Designing a nanobody against the ribonuclease P protein component

The target is the ribonuclease P protein component from an Acidobacteriota bacterium.

Target sequence: MLSEFCMEILVSAVEANPPGAAAARRYRRSMRLRRHADFVRVYREGRRHFARHMTVYYLPRPQAGSSRVGYTVSRFLGGAVDRNRIKRRLREAVRLAWPRMGGAVDLVVNPKKSLLKAPFEDLVEEVGRVFEIIRQREKQ

Starting nanobody, numbered sequentially along the chain: QVQLVESGGGLVRTGGSLRLSCAASGSGSSIDQAKWYRQAPGLQREWIATIAFSGFVGYASSVEGRFTGSRENEETVYLYLNNLEPEDTAVYYCEVAIESQEENYWGQGTQVTVSS

Here is the predicted structure of the unmutated complex.
């Protein structure tokens, strides 16, 4: 109980919001798109949105639940150090912007090389705008 | 504006191999994603592979382990067909998404014929 409570408290304390609302919009690791088959489904059947530093493929989930996000980083974007840095920056921006996503959509984010040099604040705002655009398209 | 050309089809014996090519041309022809389909006479078109700019590749179960997709450069993708069987006989098509364009483009198809 305490160790589970401590983990929950650490996550909740970061948000400072009422637990119910904050928990509903907070990014959790279970919202990571991980299965190869789910990536295949999104690329095969999904729609795409082009942004300045990324392209995002997206598709409604086959089951109810929270949205999920996965990443694919091209070998053409640079060496392993650069690709890992792109991945880390993108994951953090997604985490911060996650409250703007909502819905039940599977997303695959394909970063562009320009993401490596983008100001982090611009990246977070871009991800947030992309999330809002996708949410609106999927409501209709 | 964007033109797609598939090539690499032909006649091959059971167990043989072929390399299909899908090349985009025209101004600004940077492929974001390519999908391969095939259609045998009298059957519905079947998705068989997806090759994303990111390097992600996915396959239909009917070809997984035998077919390999790859991206050669920004304008060209390949599909390697190995251990071909007569059931693989079909016209193979590529459909591509071009960077910053909403529309997808289709090639004219390339015939693959696998003899017993």
């Amino acid at each position: 109980m305490l160790s589970e409570f401590c983990m929950e408290i650490l996550v909740s304390a970061v948000e400072a919001n009422p637990p119910g609302a904050a928990a509903a919009r907070r990014y959790r690791r279970s919202m990571r798109l991980r299965r190869h088959a789910d990536f295949v489904r999104v690329y095969r059947e999904g729609r795409r949105h082009f942004a300045r530093h990324m392209t995002v493929y997206y598709l409604p989930r086959p089951q109810a639940g929270s949205s999920r996000v996965g990443y694919t980083v091209s070998r053409f974007l640079g060496g392993a150090v650069d690709r890992n840095r792109i991945k880390r920056r993108l994951r953090e921006a997604v985490r911060l912007a996650w409250p703007r996503m909502g819905g039940a959509v599977d997303l695959v984010v394909n970063p562009k090389k320009s993401l490596l040099k983008a100001p982090f604040e611009d990246l977070v705002e871009e991800v947030g705008r992309v999330f809002e655009i996708i949410r609106q398209r999927e409501k209709q | 504006q964007v033109q797609l050309v598939e090539s690499g089809g032909g006649l091959v014996r059971t167990g043989g191999s072929l390399r299909l090519s899908c090349a985009a041309s025209g101004s600004g022809s940077s492929i974001d994603q390519a999908k391969w389909y095939r259609q045998a006479p009298g059957l519905q078109r079947e998705w068989i592979a997806t090759i994303a700019f990111s390097g992600f590749v996915g396959y239909a179960s009917s070809v997984e382990g035998r077919f390999t997709g790859s991206r050669e450069n920004e304008e060209t993708v390949y599909l390697y067909l190995n251990n071909l069987e007569p059931e693989d006989t079909a016209v193979y098509y590529c459909e591509v998404a071009i960077e910053s364009q909403e529309e997808n483009y289709w090639g004219q198809g390339t015939q693959v014929t696998v003899s017993s």

All structures and binding effects described here are computed predictions, not measurements.

The first candidate combines F56Y and V57L in CDR2, and is predicted to be strongly deleterious relative to the starting design, our initial reference. There, the binder's Phe56 nestles among the target's His36, Phe39, Val40 and Tyr43, while Val57 only grazes His36. The candidate cannot be placed reliably on the target. Burying a tyrosine hydroxyl in this largely nonpolar patch may be costly, but the paired swaps prevent assigning blame.

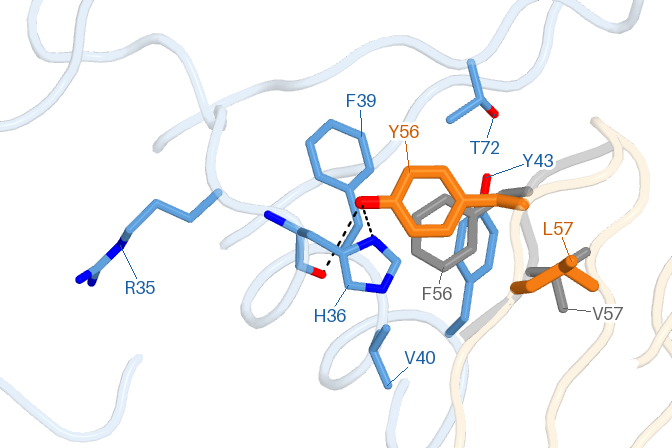
F56Y and V57L near the target's His36, Phe39, Val40 and Tyr43, with old side chains gray, new ones orange and target residues blue. Each close-up shows one of several predicted models, with close polar atoms joined by dashes; a bond that most other predictions lack is treated as absent in the text.

In CDR3, S100W is predicted to be beneficial. Serine hardly reaches the target's Phe50, whereas tryptophan lies against both Phe50 and Ala51. The binder's Asp32 also gains contact with Phe50, and its Ser54 with the target's Asn110. The broad indole ring plausibly covers nonpolar surface that serine leaves exposed. This candidate becomes the reference.

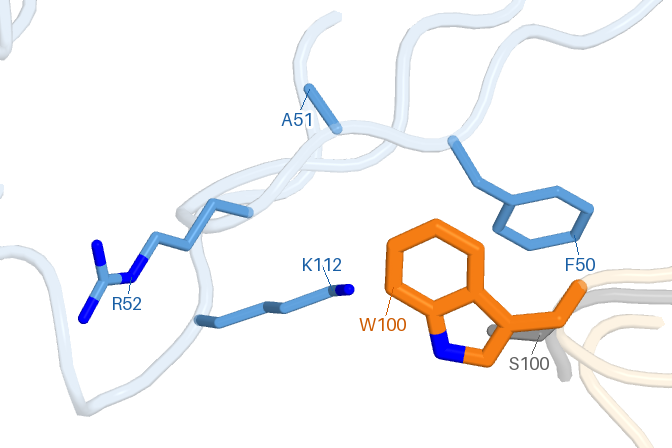
S100W beside the target's Phe50 and Ala51.

For A52G with S54N, both in CDR2, the prediction is strongly deleterious. In the reference, Ala52 rests against the target's Tyr43, and Ser54 hydrogen-bonds to Tyr43 and Thr72. The candidate has no dependable binding pose. Glycine removes a methyl group and may loosen the loop, while asparagine needs more room than serine; either could be responsible.

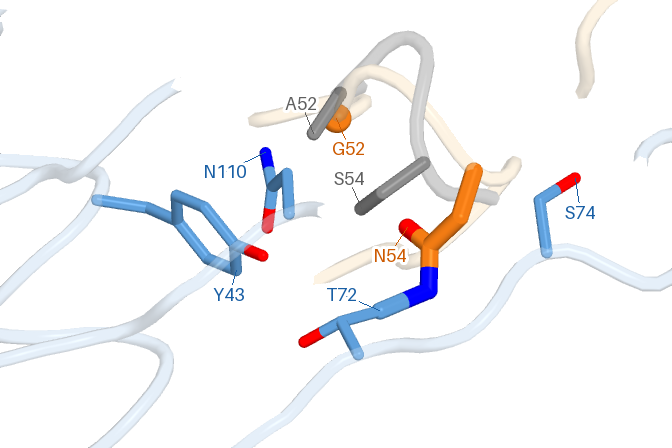
A52G and S54N with the target's Tyr43, Thr72, Ser74 and Asn110.

V57W, also in CDR2, is predicted to be highly deleterious. Like valine, tryptophan only brushes the target's His36, so the added bulk buys no new contact. Meanwhile, the binder's Gln33 loses its packing against the target's Tyr43. These small changes do not explain so large a penalty.

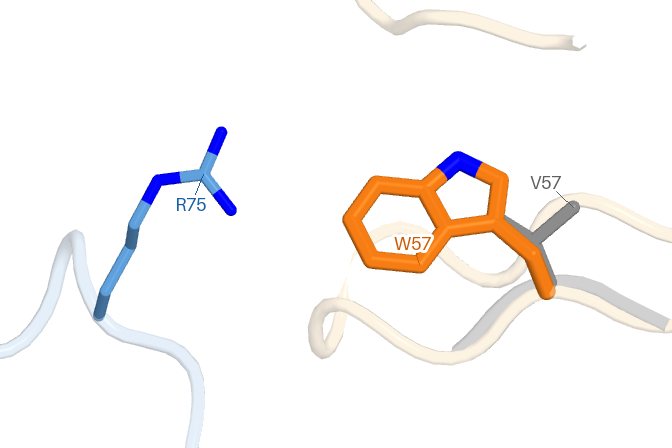
V57W with the target's Arg75.

The next candidate pairs S54F in CDR2 with Q101N in CDR3, and is predicted to be strongly deleterious. No trustworthy pose emerges. Phenylalanine cannot make serine's side-chain hydrogen bonds to the target's Tyr43 and Thr72, and may be too large for the space. The binder's Gln101 bonds to the target's Arg48 through its backbone, which asparagine could also do. That makes position 54 the likelier cause, though it is not isolated here.

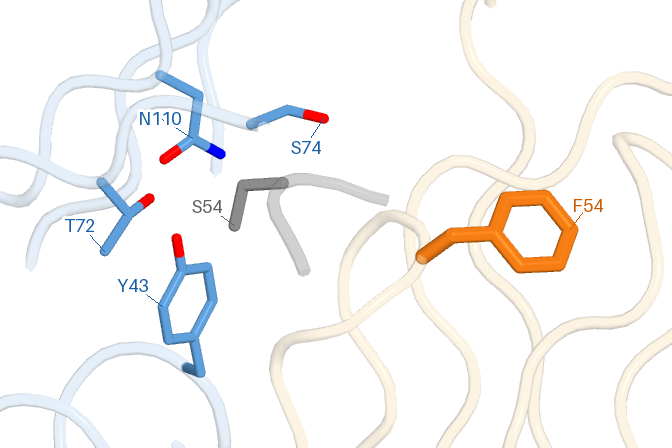
S54F laid onto the earlier design's pose, with the target's Tyr43, Thr72, Ser74 and Asn110.

A beneficial effect is predicted for S54V. Valine gives up serine's hydrogen bonds to the target's Tyr43 and Thr72, but fits against Thr72 and Asn110, and its backbone hydrogen-bonds to the target's Ser74. The hydroxyl is therefore dispensable in the model, and a compact nonpolar group seems to fill this space better. The new reference carries S100W and S54V.

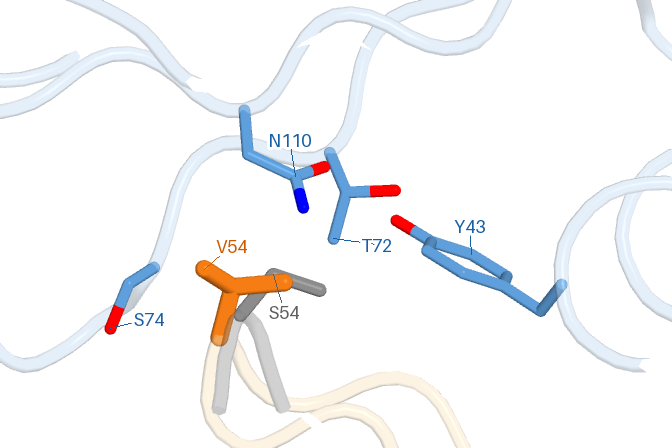
S54V among the target's Tyr43, Thr72, Ser74 and Asn110.

Together, the CDR1 swaps D32I and Q33M are predicted to be beneficial. Ile32 keeps aspartate's contact with the target's Phe50 but gives up its packing and hydrogen bond with Tyr57. Met33 stays against the target's Tyr43 and Tyr57, without glutamine's hydrogen bond to the Tyr43 backbone. Elsewhere, the binder's Val57 gains a backbone hydrogen bond to the target's His36, while the binder's Arg71, Ala97 and Trp100 lose packing against the target's Phe76, Arg48 and Ala51, respectively.

Nonpolar side chains probably suit this aromatic surface because they are cheaper to take out of water than polar ones. Neither swap can be credited alone, and both join the reference.

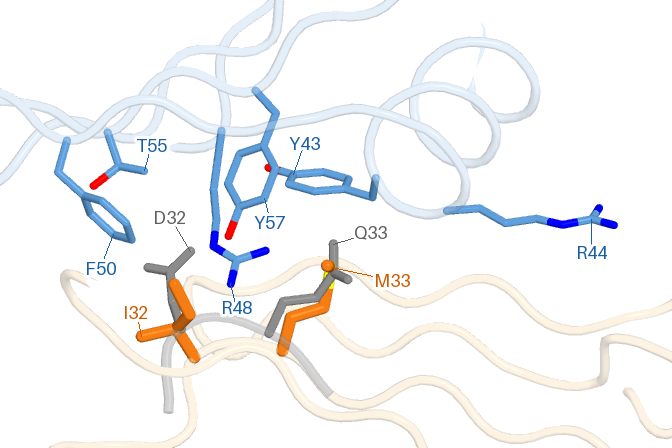
D32I and Q33M near the target's Tyr43, Phe50 and Tyr57.

G55E, in CDR2, is predicted to be markedly deleterious. Glycine scarcely meets the target's Thr72, whereas glutamate forms a salt bridge with the target's Arg75 and a hydrogen bond to its backbone. The binder's Phe53 also gains contact with the target's Ser74 and Asn110, and its Glu99 pairs with the target's Lys112. However, the binder's Val54 leaves Thr72 and Asn110, and its Thr50 leaves the target's Tyr43. The likely lesson is that exposed salt bridges do not repay the loss of close packing.

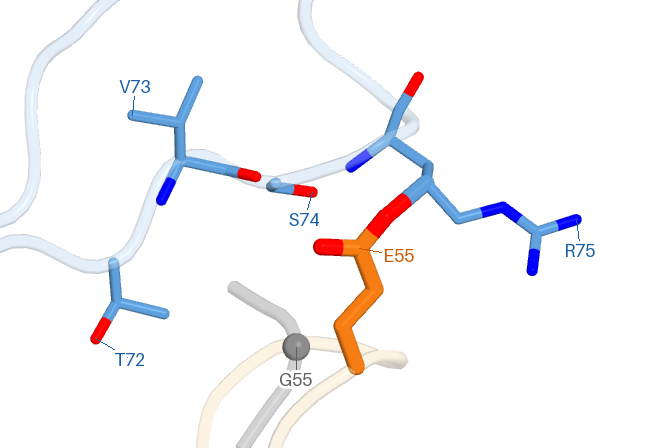
G55E beside the target's Thr72, Val73, Ser74 and Arg75.

The prediction for A97P, in CDR3, is strongly deleterious. Proline presses against the target's Arg48, which alanine only skims. But the binder's Lys35 and Thr50 lose packing against the target's Arg44 and Tyr43, and its Glu102 loses a salt bridge to the target's Arg137. Proline restricts the backbone and removes an amide hydrogen, so it may distort the base of the loop.

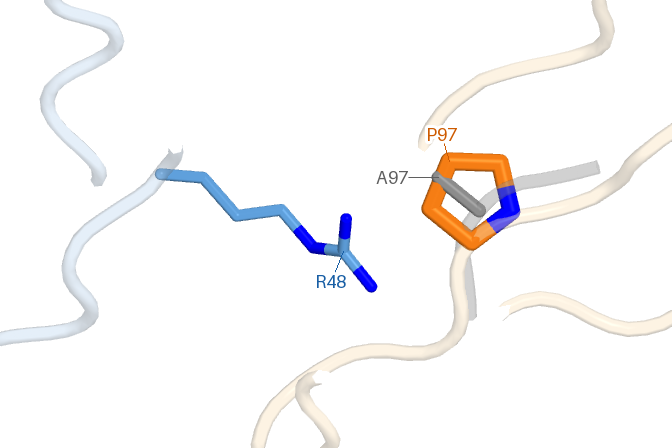
A97P next to the target's Arg48.

Combining A52V and F56R in CDR2 is predicted to be highly deleterious. Val52 contacts the target's Tyr43 just as alanine does. Arg56 stays against Phe39 and Tyr43 and hydrogen-bonds to the target's His36 and Thr72, but lacks phenylalanine's packing with His36 and Val40. A charged, flexible chain probably fills this patch less well than a ring, although crowding by valine could also contribute.

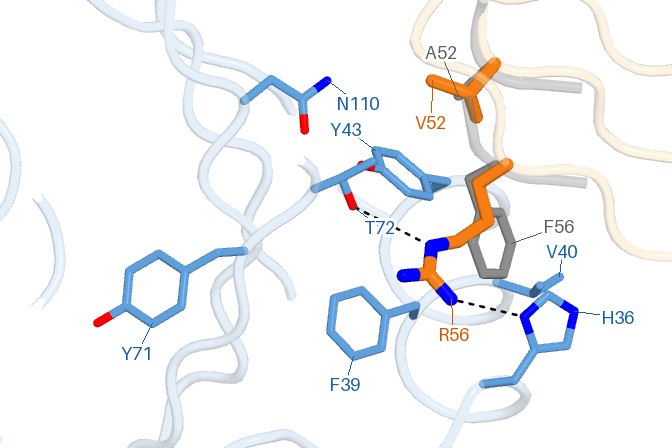
A52V and F56R with the target's His36, Phe39, Val40, Tyr43 and Thr72.

I98M, in CDR3, is predicted to be neutral. Isoleucine and methionine both make only glancing contact with the target's Arg48 and Phe50, so exchanging these similarly sized nonpolar groups apparently matters little. The reference keeps isoleucine.

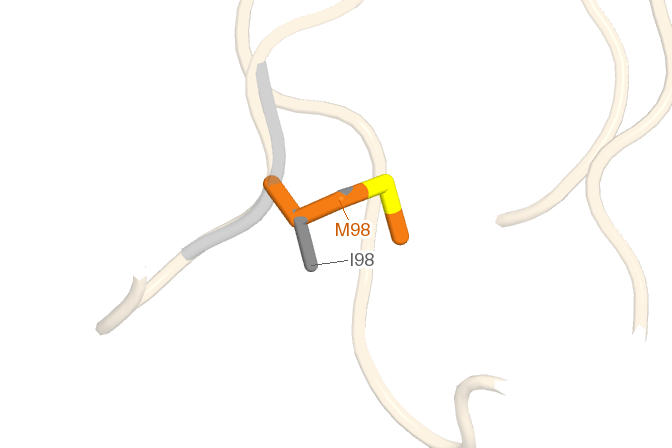
I98M, with no target residue close enough to be drawn.

For E103Q, further along CDR3, the predicted effect is neutral. Both residues hydrogen-bond to the target's Arg48 through their own backbone, which likely explains why the negative charge is dispensable even near an arginine. This swap is not carried forward.

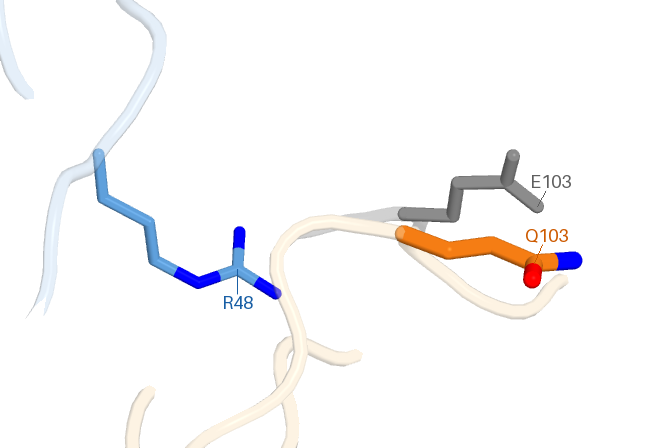
E103Q beside the target's Arg48.

A candidate with K35D in CDR1 and V54T in CDR2 is predicted to be strongly deleterious. Lys35 lies along the target's Arg44 and hydrogen-bonds to its backbone; the shorter aspartate hardly reaches it. Thr54 retains valine's contacts with the target's Thr72 and Asn110, adds packing against Ser74, and trades the backbone bond to Ser74 for a hydrogen bond to Thr72. The binder's Ala97 also regains contact with the target's Arg48. Losing lysine's reach looks the likelier cause, despite aspartate's complementary charge, but neither swap is tested alone.

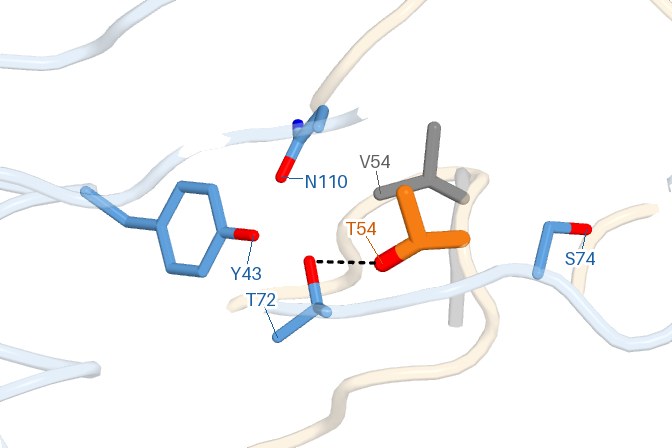
V54T with the target's Tyr43, Thr72, Ser74 and Asn110.

F56I in CDR2 together with A97V in CDR3 is predicted to be very deleterious. Ile56 keeps the target's Phe39, Val40 and Tyr43, exchanging His36 for Thr72, and Val97 leans on the target's Arg48. The whole binder shifts: its Met33 leaves the target's Tyr57, its framework Trp47 leaves Val40, and its Glu102 trades the Arg137 salt bridge for a backbone hydrogen bond to Arg48. Either swap could cause this, though Pro97 also breaks that salt bridge, hinting that position 97 has little spare room.

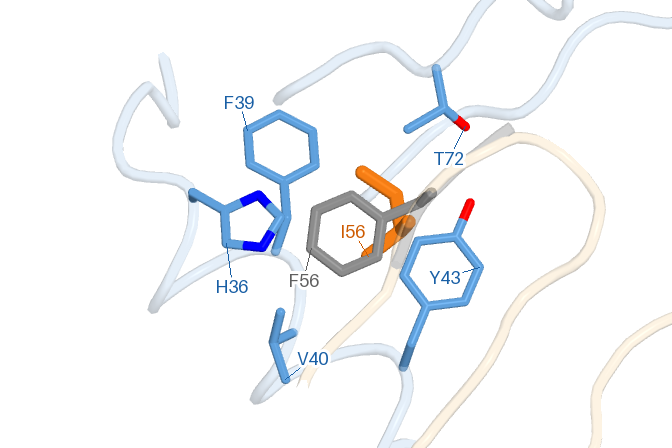
F56I among the target's His36, Phe39, Val40, Tyr43 and Thr72.

Back in CDR2, G55R is predicted to be strongly deleterious. Glycine sits just within reach of the target's Thr72, and with arginine no reliable pose is found. Repulsion from the target's Arg75 is conceivable, but negatively charged glutamate also fares badly here. An inference that fits both is that the loop needs glycine's small size or backbone freedom.

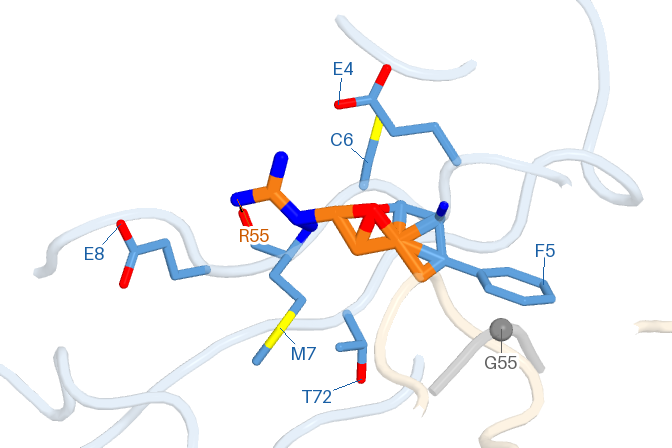
G55R with the target's Glu4, Phe5, Cys6, Met7, Glu8 and Thr72.

The best design overall carries D32I, Q33M, S54V and S100W. Together they are predicted to be strongly beneficial relative to the start, and the interface is modelled with confidence.

Final sequence: QVQLVESGGGLVRTGGSLRLSCAASGSGSSIIMAKWYRQAPGLQREWIATIAFVGFVGYASSVEGRFTGSRENEETVYLYLNNLEPEDTAVYYCEVAIEWQEENYWGQGTQVTVSS

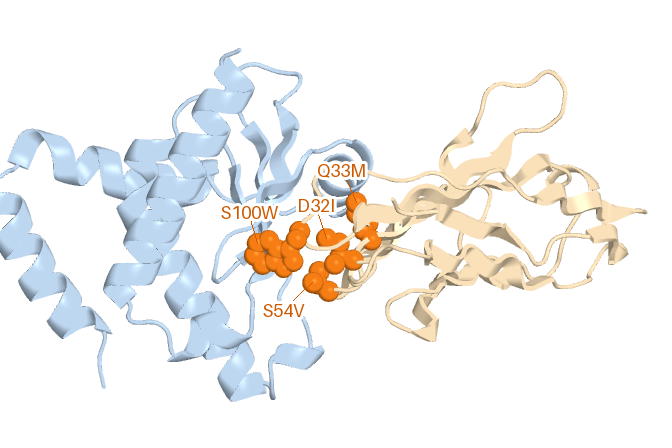
The final complex, with the target pale blue, the binder pale orange and side chains that differ from the start as orange spheres.

For this target, the predictions favor well-fitted nonpolar side chains against its aromatic surfaces. On the binder, that means a large ring such as Trp100 against the target's Phe50, and the nonpolar pair Ile32 and Met33 across Phe50, Tyr43 and Tyr57. Compact Val54 suits the space by the target's Thr72 and Asn110. Phe56 is worth keeping against the target's His36, Phe39, Val40 and Tyr43, as is the small Ala52 beside Tyr43, although their replacements are only tested alongside other swaps.

Around this core, the models favor retaining the binder's long Lys35 and its Trp47 against the target's Arg44, Glu102 paired with the target's Arg137, and a CDR3 shape that lets Asn104 and the backbone at 101 and 103 hydrogen-bond to the target's Arg48. Binder positions 98 and 103 tolerate the conservative swaps tried. The predictions argue against charged replacements for Gly55, tryptophan at 57, proline at 97 and, less certainly, bulk at 54. Above all, they disfavor gaining a local contact at the expense of packing elsewhere.